Target, a cyclophilin-like domain-containing protein from Eubacteriales: MNSIGITKKTENSAENGETAIKITVGDVVLDGILYNTVLAEEIKTYFPLTISMVGYGGREYYGGIDFYPQHLEGGQKTFENGNITYCEAHHNMAIFYAQTDNPNLSVDVIPIGKVTSDLSVFDDLSGSVQITFALAE
Starting binder, a 93-residue minibinder: MIDLDNLTDDDVDALLASLDSVSEEDAERVMAVVREAARNGNRRAQLAVQFRSRVMPPSADASYSEFFRLYPGGFRSSDDAALVEEVRRELGL

Folding the sequences together gives this model.
């Protein structure tokens, strides 16, 4: 049983039904939130969730998942930096950390949350990285 | 005629094998069928979806056929190699 509510670095991140989360990237722990959407609530039931992710396009880290989300509404071909998404067409989750010259994605992604802390760790990664999504509490 | 509610293992294998030789639009239609079967619990379709998710870039317009032609160089990371080999073995790819 791990009950950690020791410090809040990200103020107001859990308001409006959003869920405060931690994203562990190697030795770095980032703050984030899950949105209050049906898909985000569905995916939250699999936390703590560790995904082997790789970089693509200088804009995202992505990796496949082993469960099959059922609530797939709300797709879009754009993202905000920090967005955590599910892509039904590729059956993966991604973290977007930078915009590129081509702002539109070729397939829909469904935002489920957002990293709210500094994203610079993603600039220095290479190869496969284990990224763990967990509830902050 | 492929019964979308009752895909056999052979149907899934035929669909996956066709990805190397069809247009991008046809490949997306094929994979949509496979993904629906995976959501409905078809185990072979689930393995195929996992295979694709490990070797296809999530936001690129890379063709399915080009990506499968790059199998030896299609791994995104060494941590995925064992999963990819297990999926390949299960699907006969």
């Amino acid at each position: 049983m791990n009950s950690i509510g020791i410090t809040k670095k990200t103020e107001n991140s859990a308001e409006n039904g959003e869920t405060a989360i931690k994203i562990t990237v190697g030795d770095v722990v980032l703050d984030g939130i899950l949105y209050n959407t049906v898909l985000a609530e569905e995916i939250k039931t699999y936390f703590p969730l560790t995904i082997s992710m790789v970089g693509y396009g200088g804009r995202e880290y992505y990796g496949g998942i082993d469960f099959y989300p059922q609530h797939l509404e709300g797709g879009q071909k754009t993202f905000e930096n920090g967005n955590i998404t599910y892509c039904e067409a590729h059956h993966n989750m991604a973290i977007f950390y930078a915009q590129t010259d081509n702002p539109n994605l070729s397939v829909d992604v469904i935002p489920i949350g957002k990293v709210t802390s500094d994203l610079s760790v993603f600039d220095d990664l290479s190869g496969s990285v284990q990224i763990t999504f967990a509830l902050a509490e | 005629m492929i019964d979308l509610d009752n895909l056999t293992d052979d149907d899934v294998d035929a669909l996956l094998a066709s990805l190397d030789s069809v247009s991008e639009e046809d490949a997306e239609r094929v994979m949509a069928v496979v993904r629906e079967a995976a959501r409905n619990g078809n185990r072979r379709a689930q393995l195929a979806v996992q295979f694709r998710s490990r070797v296809m870039p999530p936001s690129a317009d890379a063709s399915y056929s080009e990506f499968f032609r790059l199998y030896p160089g299609g791994f995104r990371s060494s941590d995925d190699a064992a999963l990819v080999e297990e999926v390949r073995r299960e699907l006969g790819l």

The site on the target is a patch of strands and loops, rich in aromatic and histidine side chains: Y56, Y62, Y68, F96, H90 and H91. Acidic E60, D66 and E88 sit among them, as does basic R59, and the paired glycines G63 and G64 leave backbone exposed. Structures and binding outcomes here both come from computation, not from the bench, so every effect on binding is a prediction. The starting binder has no reliably modelled placement on this site, so its contacts can't be listed. It is the current lead until a variant replaces it.

The thing to know about R76L is that it is predicted to leave the interaction with the target alone. R76 sits in a binder loop, and the swap trades a long, charged side chain for a greasy one. Neither version is placed with confidence, so there are no contacts to compare. The simplest inference is that this position matters little to binding. The starting binder stays the current lead.

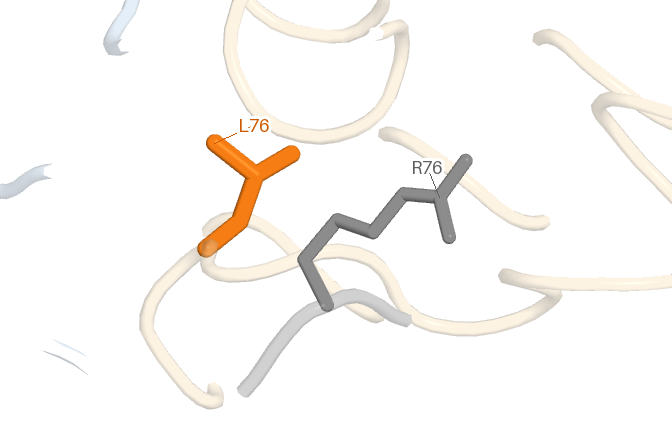
R76L in close-up, the old binder laid onto the new pose, with the old side chain in gray and the new one in orange; target residues would be blue, but none is close enough to be drawn. Here and below, any dashes link polar atoms that lie close in one sampled model; the discussion ignores those that don't recur across predictions.

Variant S53T is annotated as affinity-lowering, a computed call and a plain one. S53 lies on the binder's third helix. Threonine keeps serine's hydroxyl and adds a methyl group, so the chemistry barely changes while the size does. No dependable contacts exist on either side of the swap, but a tight fit around this position would account for the drop. S53 is kept.

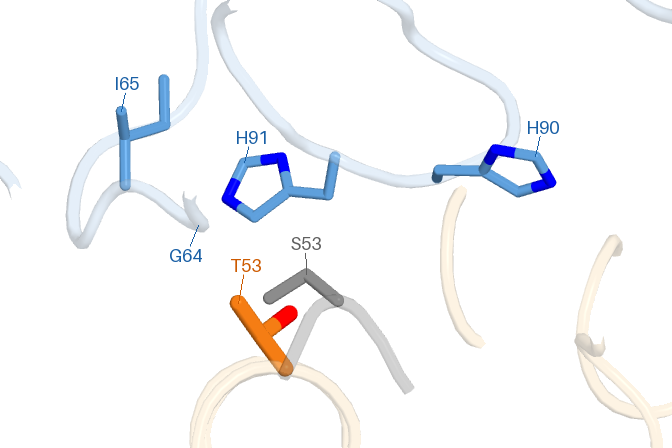
S53T in close-up, with the target's G64, I65, H90 and H91.

Predicted affinity of the binder for the target following S53D, with the current lead as reference, decreases. The position is the same one on helix 3, now given a negative charge as well as more bulk. Again the models offer no trustworthy contacts. Threonine and aspartate share only their larger size relative to serine, which suggests that room is short here. The lead is unchanged.

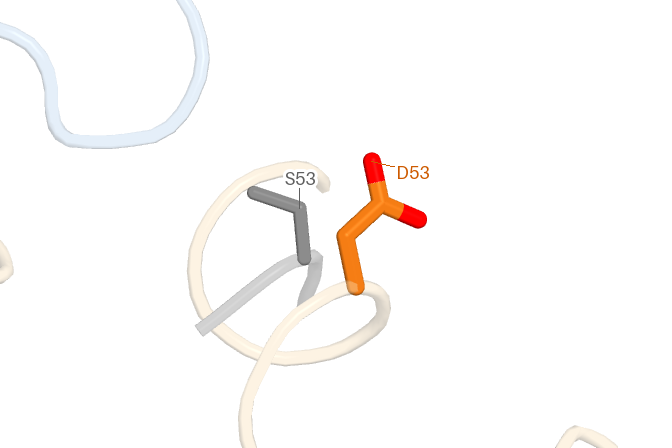
S53D in close-up, the old binder laid onto the new pose; no target residue is close enough to be drawn.

Predicted affinity annotation (Q50Y + R76M): no departure from the current lead. Q50 is on helix 3 and R76 is in the loop already tried with leucine. One swap brings in a large aromatic ring, the other an uncharged, flexible chain. With neither pose settled, the contacts can't say whether both swaps are neutral or whether they offset each other. The pair is not carried forward.

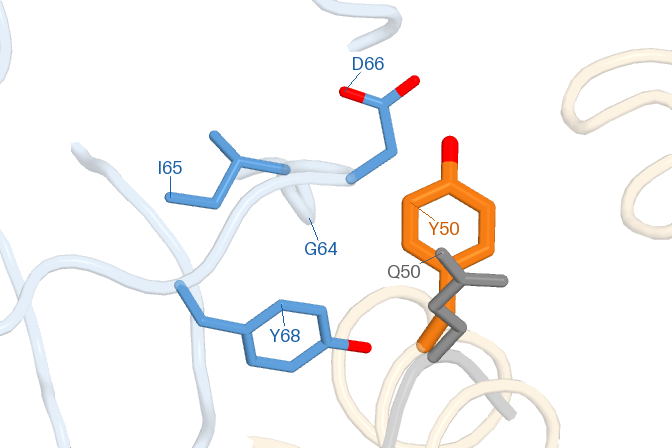
Q50Y in close-up, with the target's G64, I65, D66 and Y68.

Following S63L, the target is expected to be bound worse than by the current lead. S63 is a small polar residue in a binder loop, and leucine makes it larger and greasy. No contact with the target can be assigned confidently to either side chain, so the modelled interface doesn't explain the loss. Serine stays.

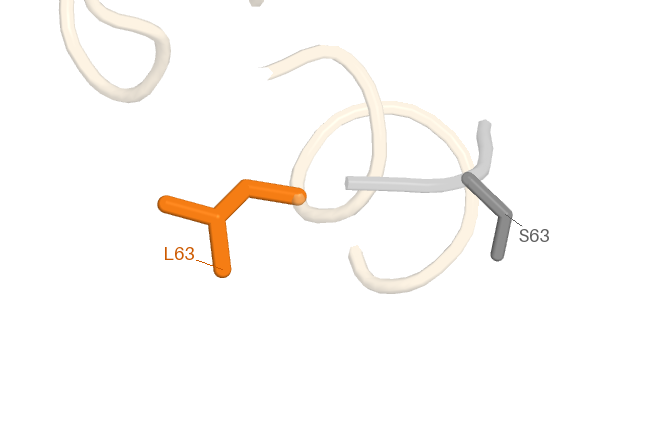
S63L in close-up, the old binder laid onto the new pose; no target residue is close enough to be drawn.

Once R39H is made, the binder is predicted to grip the target more loosely than the current lead does. R39 is on the binder's second helix. Arginine is long and carries a firm positive charge, whereas histidine is shorter and often neutral. The target's site includes acidic residues, so lost charge is a fair guess at the cause, though no well-modelled contact confirms it. R39 is kept.

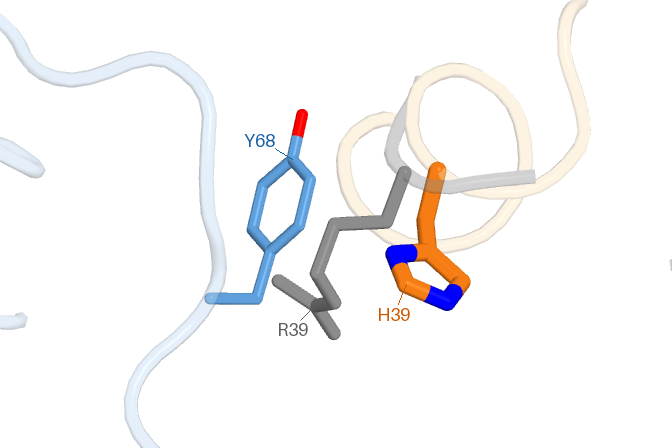
R39H in close-up, the old binder laid onto the new pose, with the target's Y68.

The thing to know about R52V is that it is predicted to strengthen the interaction with the target, and by a large margin. R52 is on helix 3, and its earlier contacts are unknown. V52 is now placed confidently, making light contact with the target's H90. A compact, uncharged side chain may simply suit this spot better than a long, charged one, although so slight a contact doesn't account for so large a gain. R52V becomes the current lead, and its contacts can be read from here on.

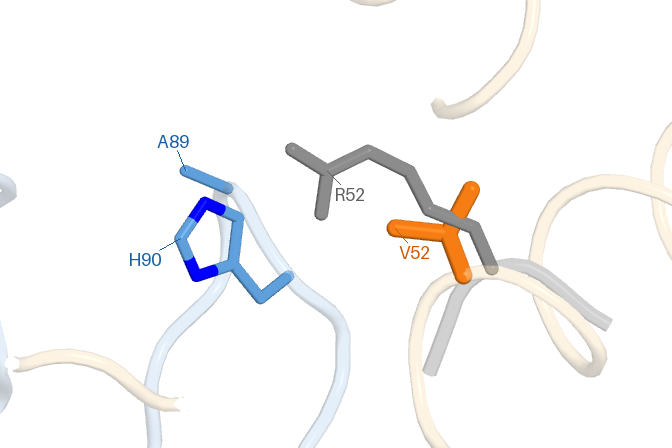
R52V in close-up, with the target's A89 and H90.

Variant A38M + P57V is annotated as affinity-lowering, with a large predicted drop. In the lead, A38 on helix 2 rests against the target's Y68. P57, in the loop after helix 3, lies against the target's Y56 and Y62, while its backbone hydrogen-bonds to H90. Neither new side chain is placed reliably, so those contacts can't be counted on. Methionine's bulk and the loss of proline's rigid ring are both plausible causes, and the pair can't separate them. Both original residues stay.

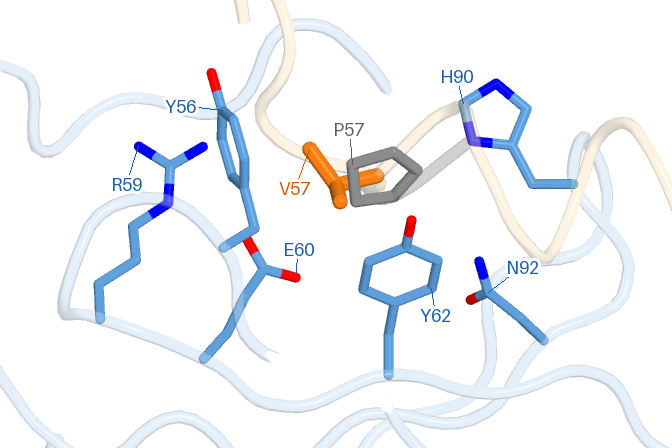
P57V in close-up, with the target's Y56, R59, E60, Y62, H90 and N92.

Predicted affinity of the binder for the target following P58L, with the current lead as reference, decreases greatly. P58 nestles against the target's Y62, F96 and V109. L58 makes only glancing contact with Y62, H90 and N92. The binder's S53, V55 and M56 also lose backbone hydrogen bonds, to the target's N92, Y62 and H90 respectively, while R39 gains one to Q70. Leucine is greasy too, so the likelier issue is shape: proline is compact and rigid, and leucine is neither. P58 is retained.

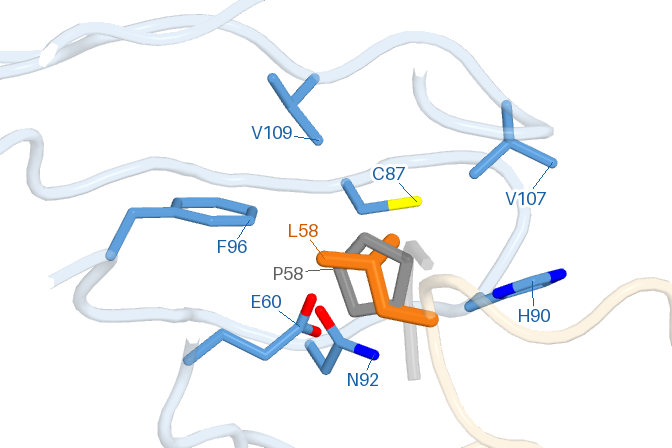
P58L in close-up, with the target's E60, C87, H90, N92, F96, V107 and V109.

Predicted affinity annotation (V55F + A60Q): decline from the current lead. V55, near the end of helix 3, gives a backbone hydrogen bond to the target's Y62, and A60, in the following loop, gives one to S106. Afterward F55 only grazes Y62, and Q60 leans on Y56 instead. The binder's R54 picks up a backbone bond to Y62, but R88 loses its contacts with V54 and Y62. Added bulk at both positions may disturb the backbone pairing, and the two swaps can't be told apart. Neither is kept.

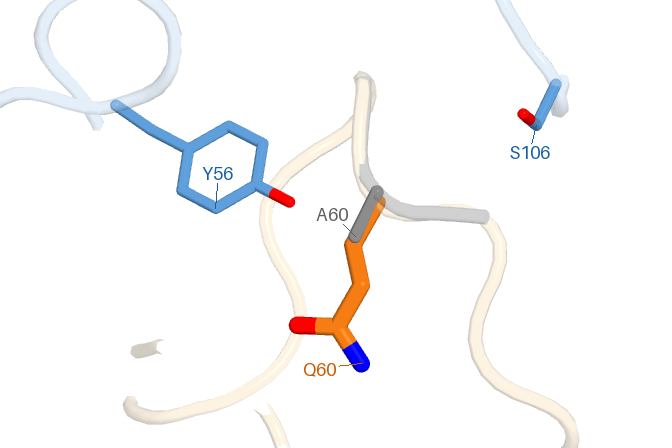
A60Q in close-up, with the target's Y56 and S106.

Following S59H, the target is expected to be bound far worse than by the current lead. S59, a loop residue, touches the target's Y56, hydrogen-bonds through its side chain to R59 and E60, and offers its backbone to E60 and S106. H59 reaches more of the target: it bonds to E60 and N92, keeps backbone bonding with S106, and lies against C87, F96, L105, V107 and V109. The cost falls on its neighbors, as S53, V55 and M56 lose their backbone bonds to N92, Y62 and H90. The larger ring probably gains its own contacts by displacing the rest of the segment. S59 stays.

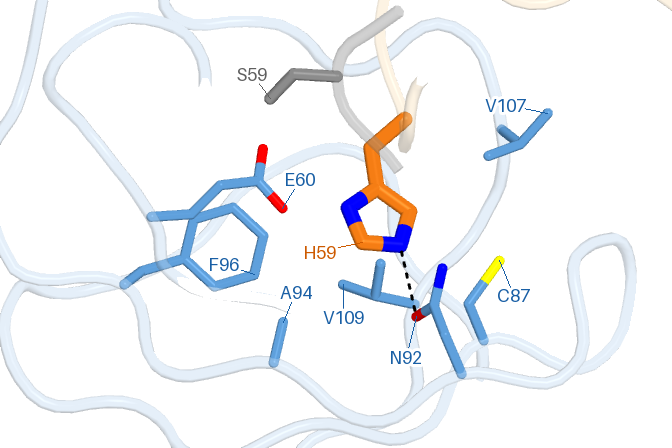
S59H in close-up, with the target's E60, C87, N92, A94, F96, V107 and V109.

Once S53I + R54A is made, the binder is predicted to grip the target far more loosely than the current lead does. S53 sits against the target's H91 and gives a backbone hydrogen bond to N92, while its neighbor R54 has only a faint contact with Y62. Neither replacement is placed with confidence. Isoleucine's bulk is a reasonable suspect, given the results with threonine and aspartate, but the lost arginine charge could contribute too. The lead is unchanged.

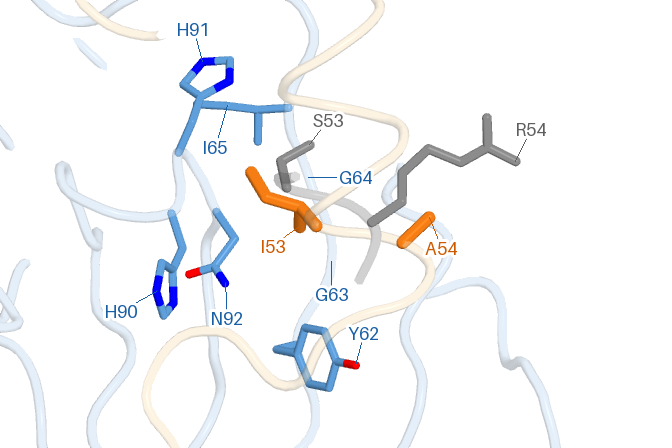
S53I and R54A in close-up, with the target's Y62, G63, G64, I65, H90, H91 and N92.

The thing to know about Q50N is that it is predicted to strengthen the interaction with the target. Q50 hydrogen-bonds to the target's Y68, and N50 does the same. Asparagine has the same amide group on a shorter chain, so it may hold that bond with less flexibility to give up. The contacts are otherwise alike and don't explain the gain. Q50N joins R52V in the current lead.

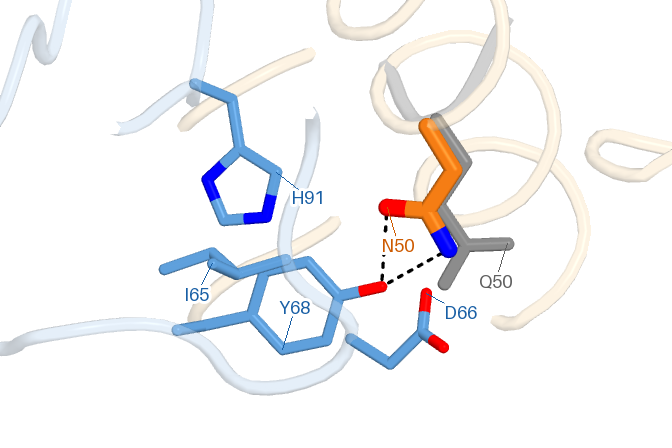
Q50N in close-up, with the target's I65, D66, Y68 and H91.

Variant P57K is annotated as affinity-lowering, again with a large predicted drop. P57 touches the target's Y56 and Y62 and bonds to H90 through its backbone; K57 keeps only Y56. Backbone bonds from S53 to N92 and from V55 to Y62 disappear, as does the bond from R35's side chain to the backbone of A89. P58 shifts onto Y56. A long, flexible, charged chain is a poor stand-in for a rigid ring between two tyrosines, which probably explains much of the loss. P57 is kept.

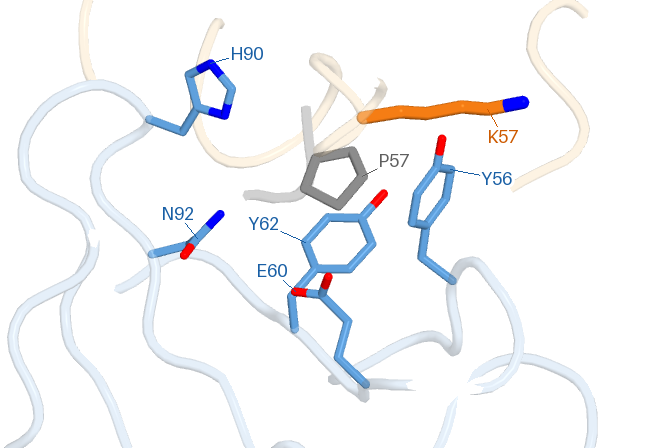
P57K in close-up, with the target's Y56, E60, Y62, H90 and N92.

Predicted affinity of the binder for the target following N50L + R88M, with the current lead as reference, decreases. N50 holds its hydrogen bond to the target's Y68, and R88, on helix 5, lies against V54 and bonds to Y62. Neither replacement keeps a lasting contact. The binder's R39 also loses its salt bridge to E88 and its contact with L72, and R35 leaves A89. Both swaps remove polar groups that were bonded to tyrosines, a likely cause, but their shares can't be divided. N50 and R88 remain.

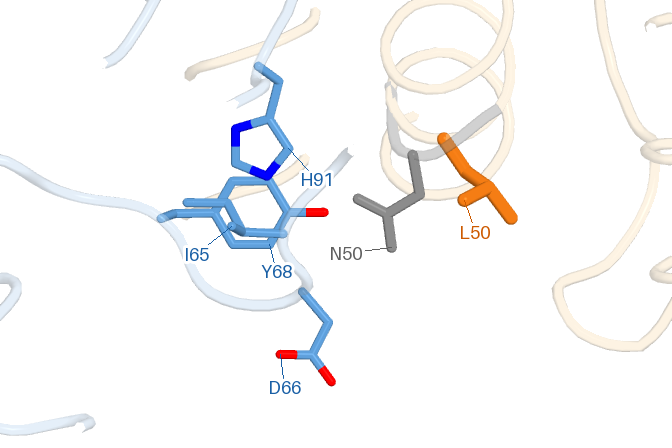
N50L in close-up, with the target's I65, D66, Y68 and H91.

Predicted affinity annotation (L93A): decline from the current lead. L93, at the binder's very last position, lies against the target's Y56, and A93 still does. The backbone hydrogen bond to Y62 passes from V55 to R54. Alanine is much smaller, so it probably covers less of the tyrosine even though the contact survives. L93 stays.

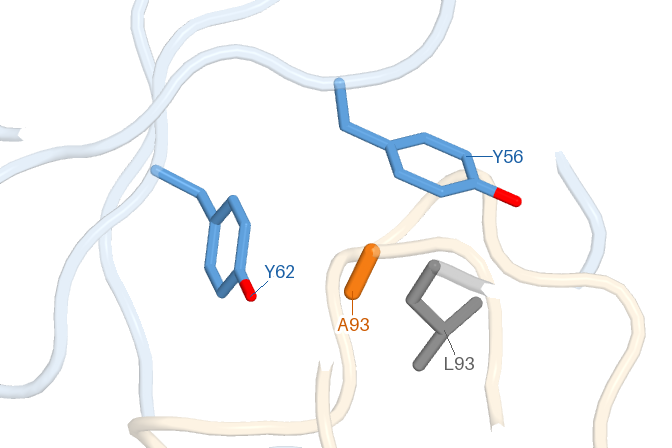
L93A in close-up, with the target's Y56 and Y62.

Following A38L, the target is expected to be bound far worse than by the current lead. Here the helix 2 position changes by itself. A38 fits against the target's Y68, while L38 has no dependable placement. Leucine could in principle offer Y68 more greasy surface, so the large loss suggests there is no space for it. That also fits the earlier variant with methionine here, though P57 changed in that one as well. A38 is kept.

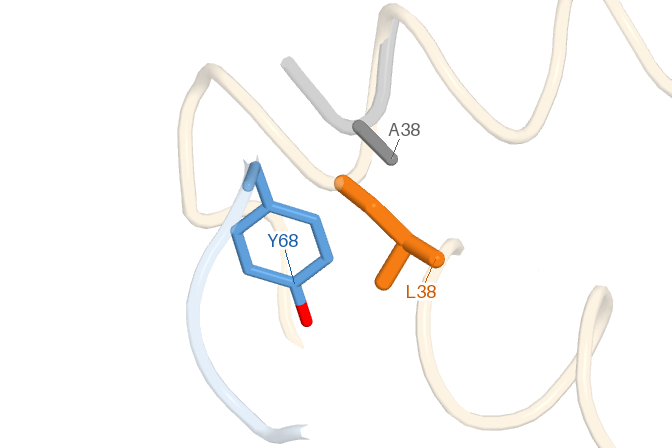
A38L in close-up, the variant laid onto the earlier design's pose, with the target's Y68.

Once V49L is made, the binder is predicted to grip the target about as tightly as the current lead does. V49, on helix 3, lies against the target's H91; L49 touches H91 and also Y68. Meanwhile, the binder's R35 loses its salt bridge with E88. The added greasy contact and the lost charge pairing may roughly cancel. The swap is not carried forward.

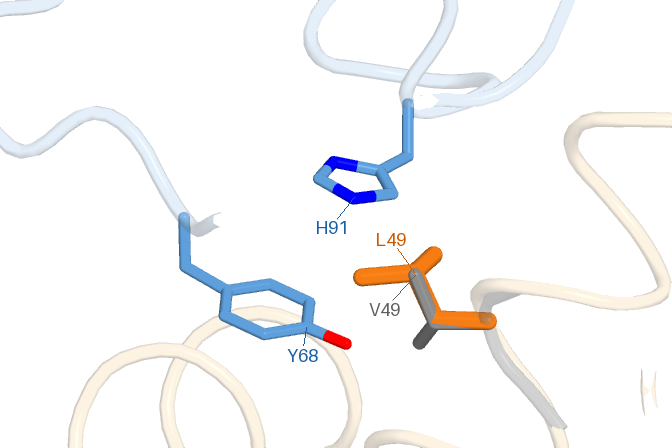
V49L in close-up, with the target's Y68 and H91.

The thing to know about S53G + A60G is that it is predicted to strengthen the interaction with the target. S53 touches H91 and gives a backbone bond to N92. G53 keeps the bond to N92 and adds backbone-to-backbone hydrogen bonds with the target's G64 and H90. G60 keeps A60's backbone bond to S106. Binder residues V52 and Y64 now rest against H90. There are costs: R35 loses its bond to the backbone of A89, S59 loses its backbone bond to S106, and D79 comes near the target's D66, a pairing of like charges. Without a side chain, G53 probably lets the two backbones come closer, but the pair of swaps shares the credit. Both are carried forward.

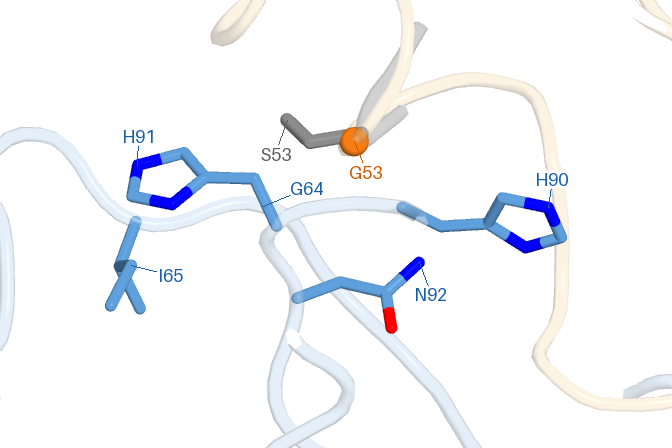
S53G in close-up, with the target's G64, I65, H90, H91 and N92.

The best design overall carries Q50N, R52V, S53G and A60G, and is predicted to bind far better than the starting binder: MIDLDNLTDDDVDALLASLDSVSEEDAERVMAVVREAARNGNRRAQLAVNFVGRVMPPSGDASYSEFFRLYPGGFRSSDDAALVEEVRRELGL

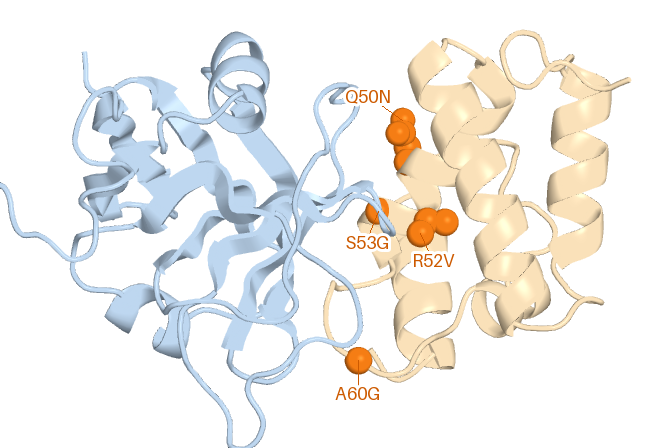
The whole final complex, target in pale blue and binder in pale orange, with the side chains that differ from the start shown as orange spheres.

What this target wants from a binder, as far as the predictions go, is a closely fitted segment running from the end of helix 3 into the loop after it. Positions 53 to 60 carry much of the modelled interface, largely through backbone hydrogen bonds to the target's Y62, G64, H90, N92 and S106. Position 53 favors the smallest residue: threonine and aspartate each lower predicted affinity alone, isoleucine does so alongside R54A, and glycine appears in the best design, though it arrived together with A60G. Prolines at 57 and 58 suit the surface formed by Y56, Y62, F96 and V109. Lysine at 57 and leucine at 58 are each predicted to be very costly, and valine at 57 fares no better in a pair. Serine at 59 should stay small, since histidine finds more contacts of its own and still loses badly.

On the helices, position 38 needs alanine against the target's Y68, as leucine alone is strongly disfavored. Position 50 favors a short amide, which in the final model bonds to D66, Y68 and H91; tyrosine there looked neutral in the starting binder, and leucine came out worse only in company with R88M. Position 52 favors valine over arginine. Arginine is worth keeping at 39, where it pairs with E88, and at 35, which does the same, although 35 was never varied. R54 pairs with D66 in the final model, but its own value was not isolated. Leucine at 93 is preferred to alanine for covering Y56, while position 49 accepts either valine or leucine.

The predictions advise against adding bulk where the two backbones meet, against replacing the loop prolines, and against judging a swap by how many contacts its own side chain makes. A new side chain has to leave its neighbors' bonds in place. Position 76 appears tolerant and position 63 prefers serine to leucine, but both were tried only before the pose became clear, so those two readings deserve the least weight.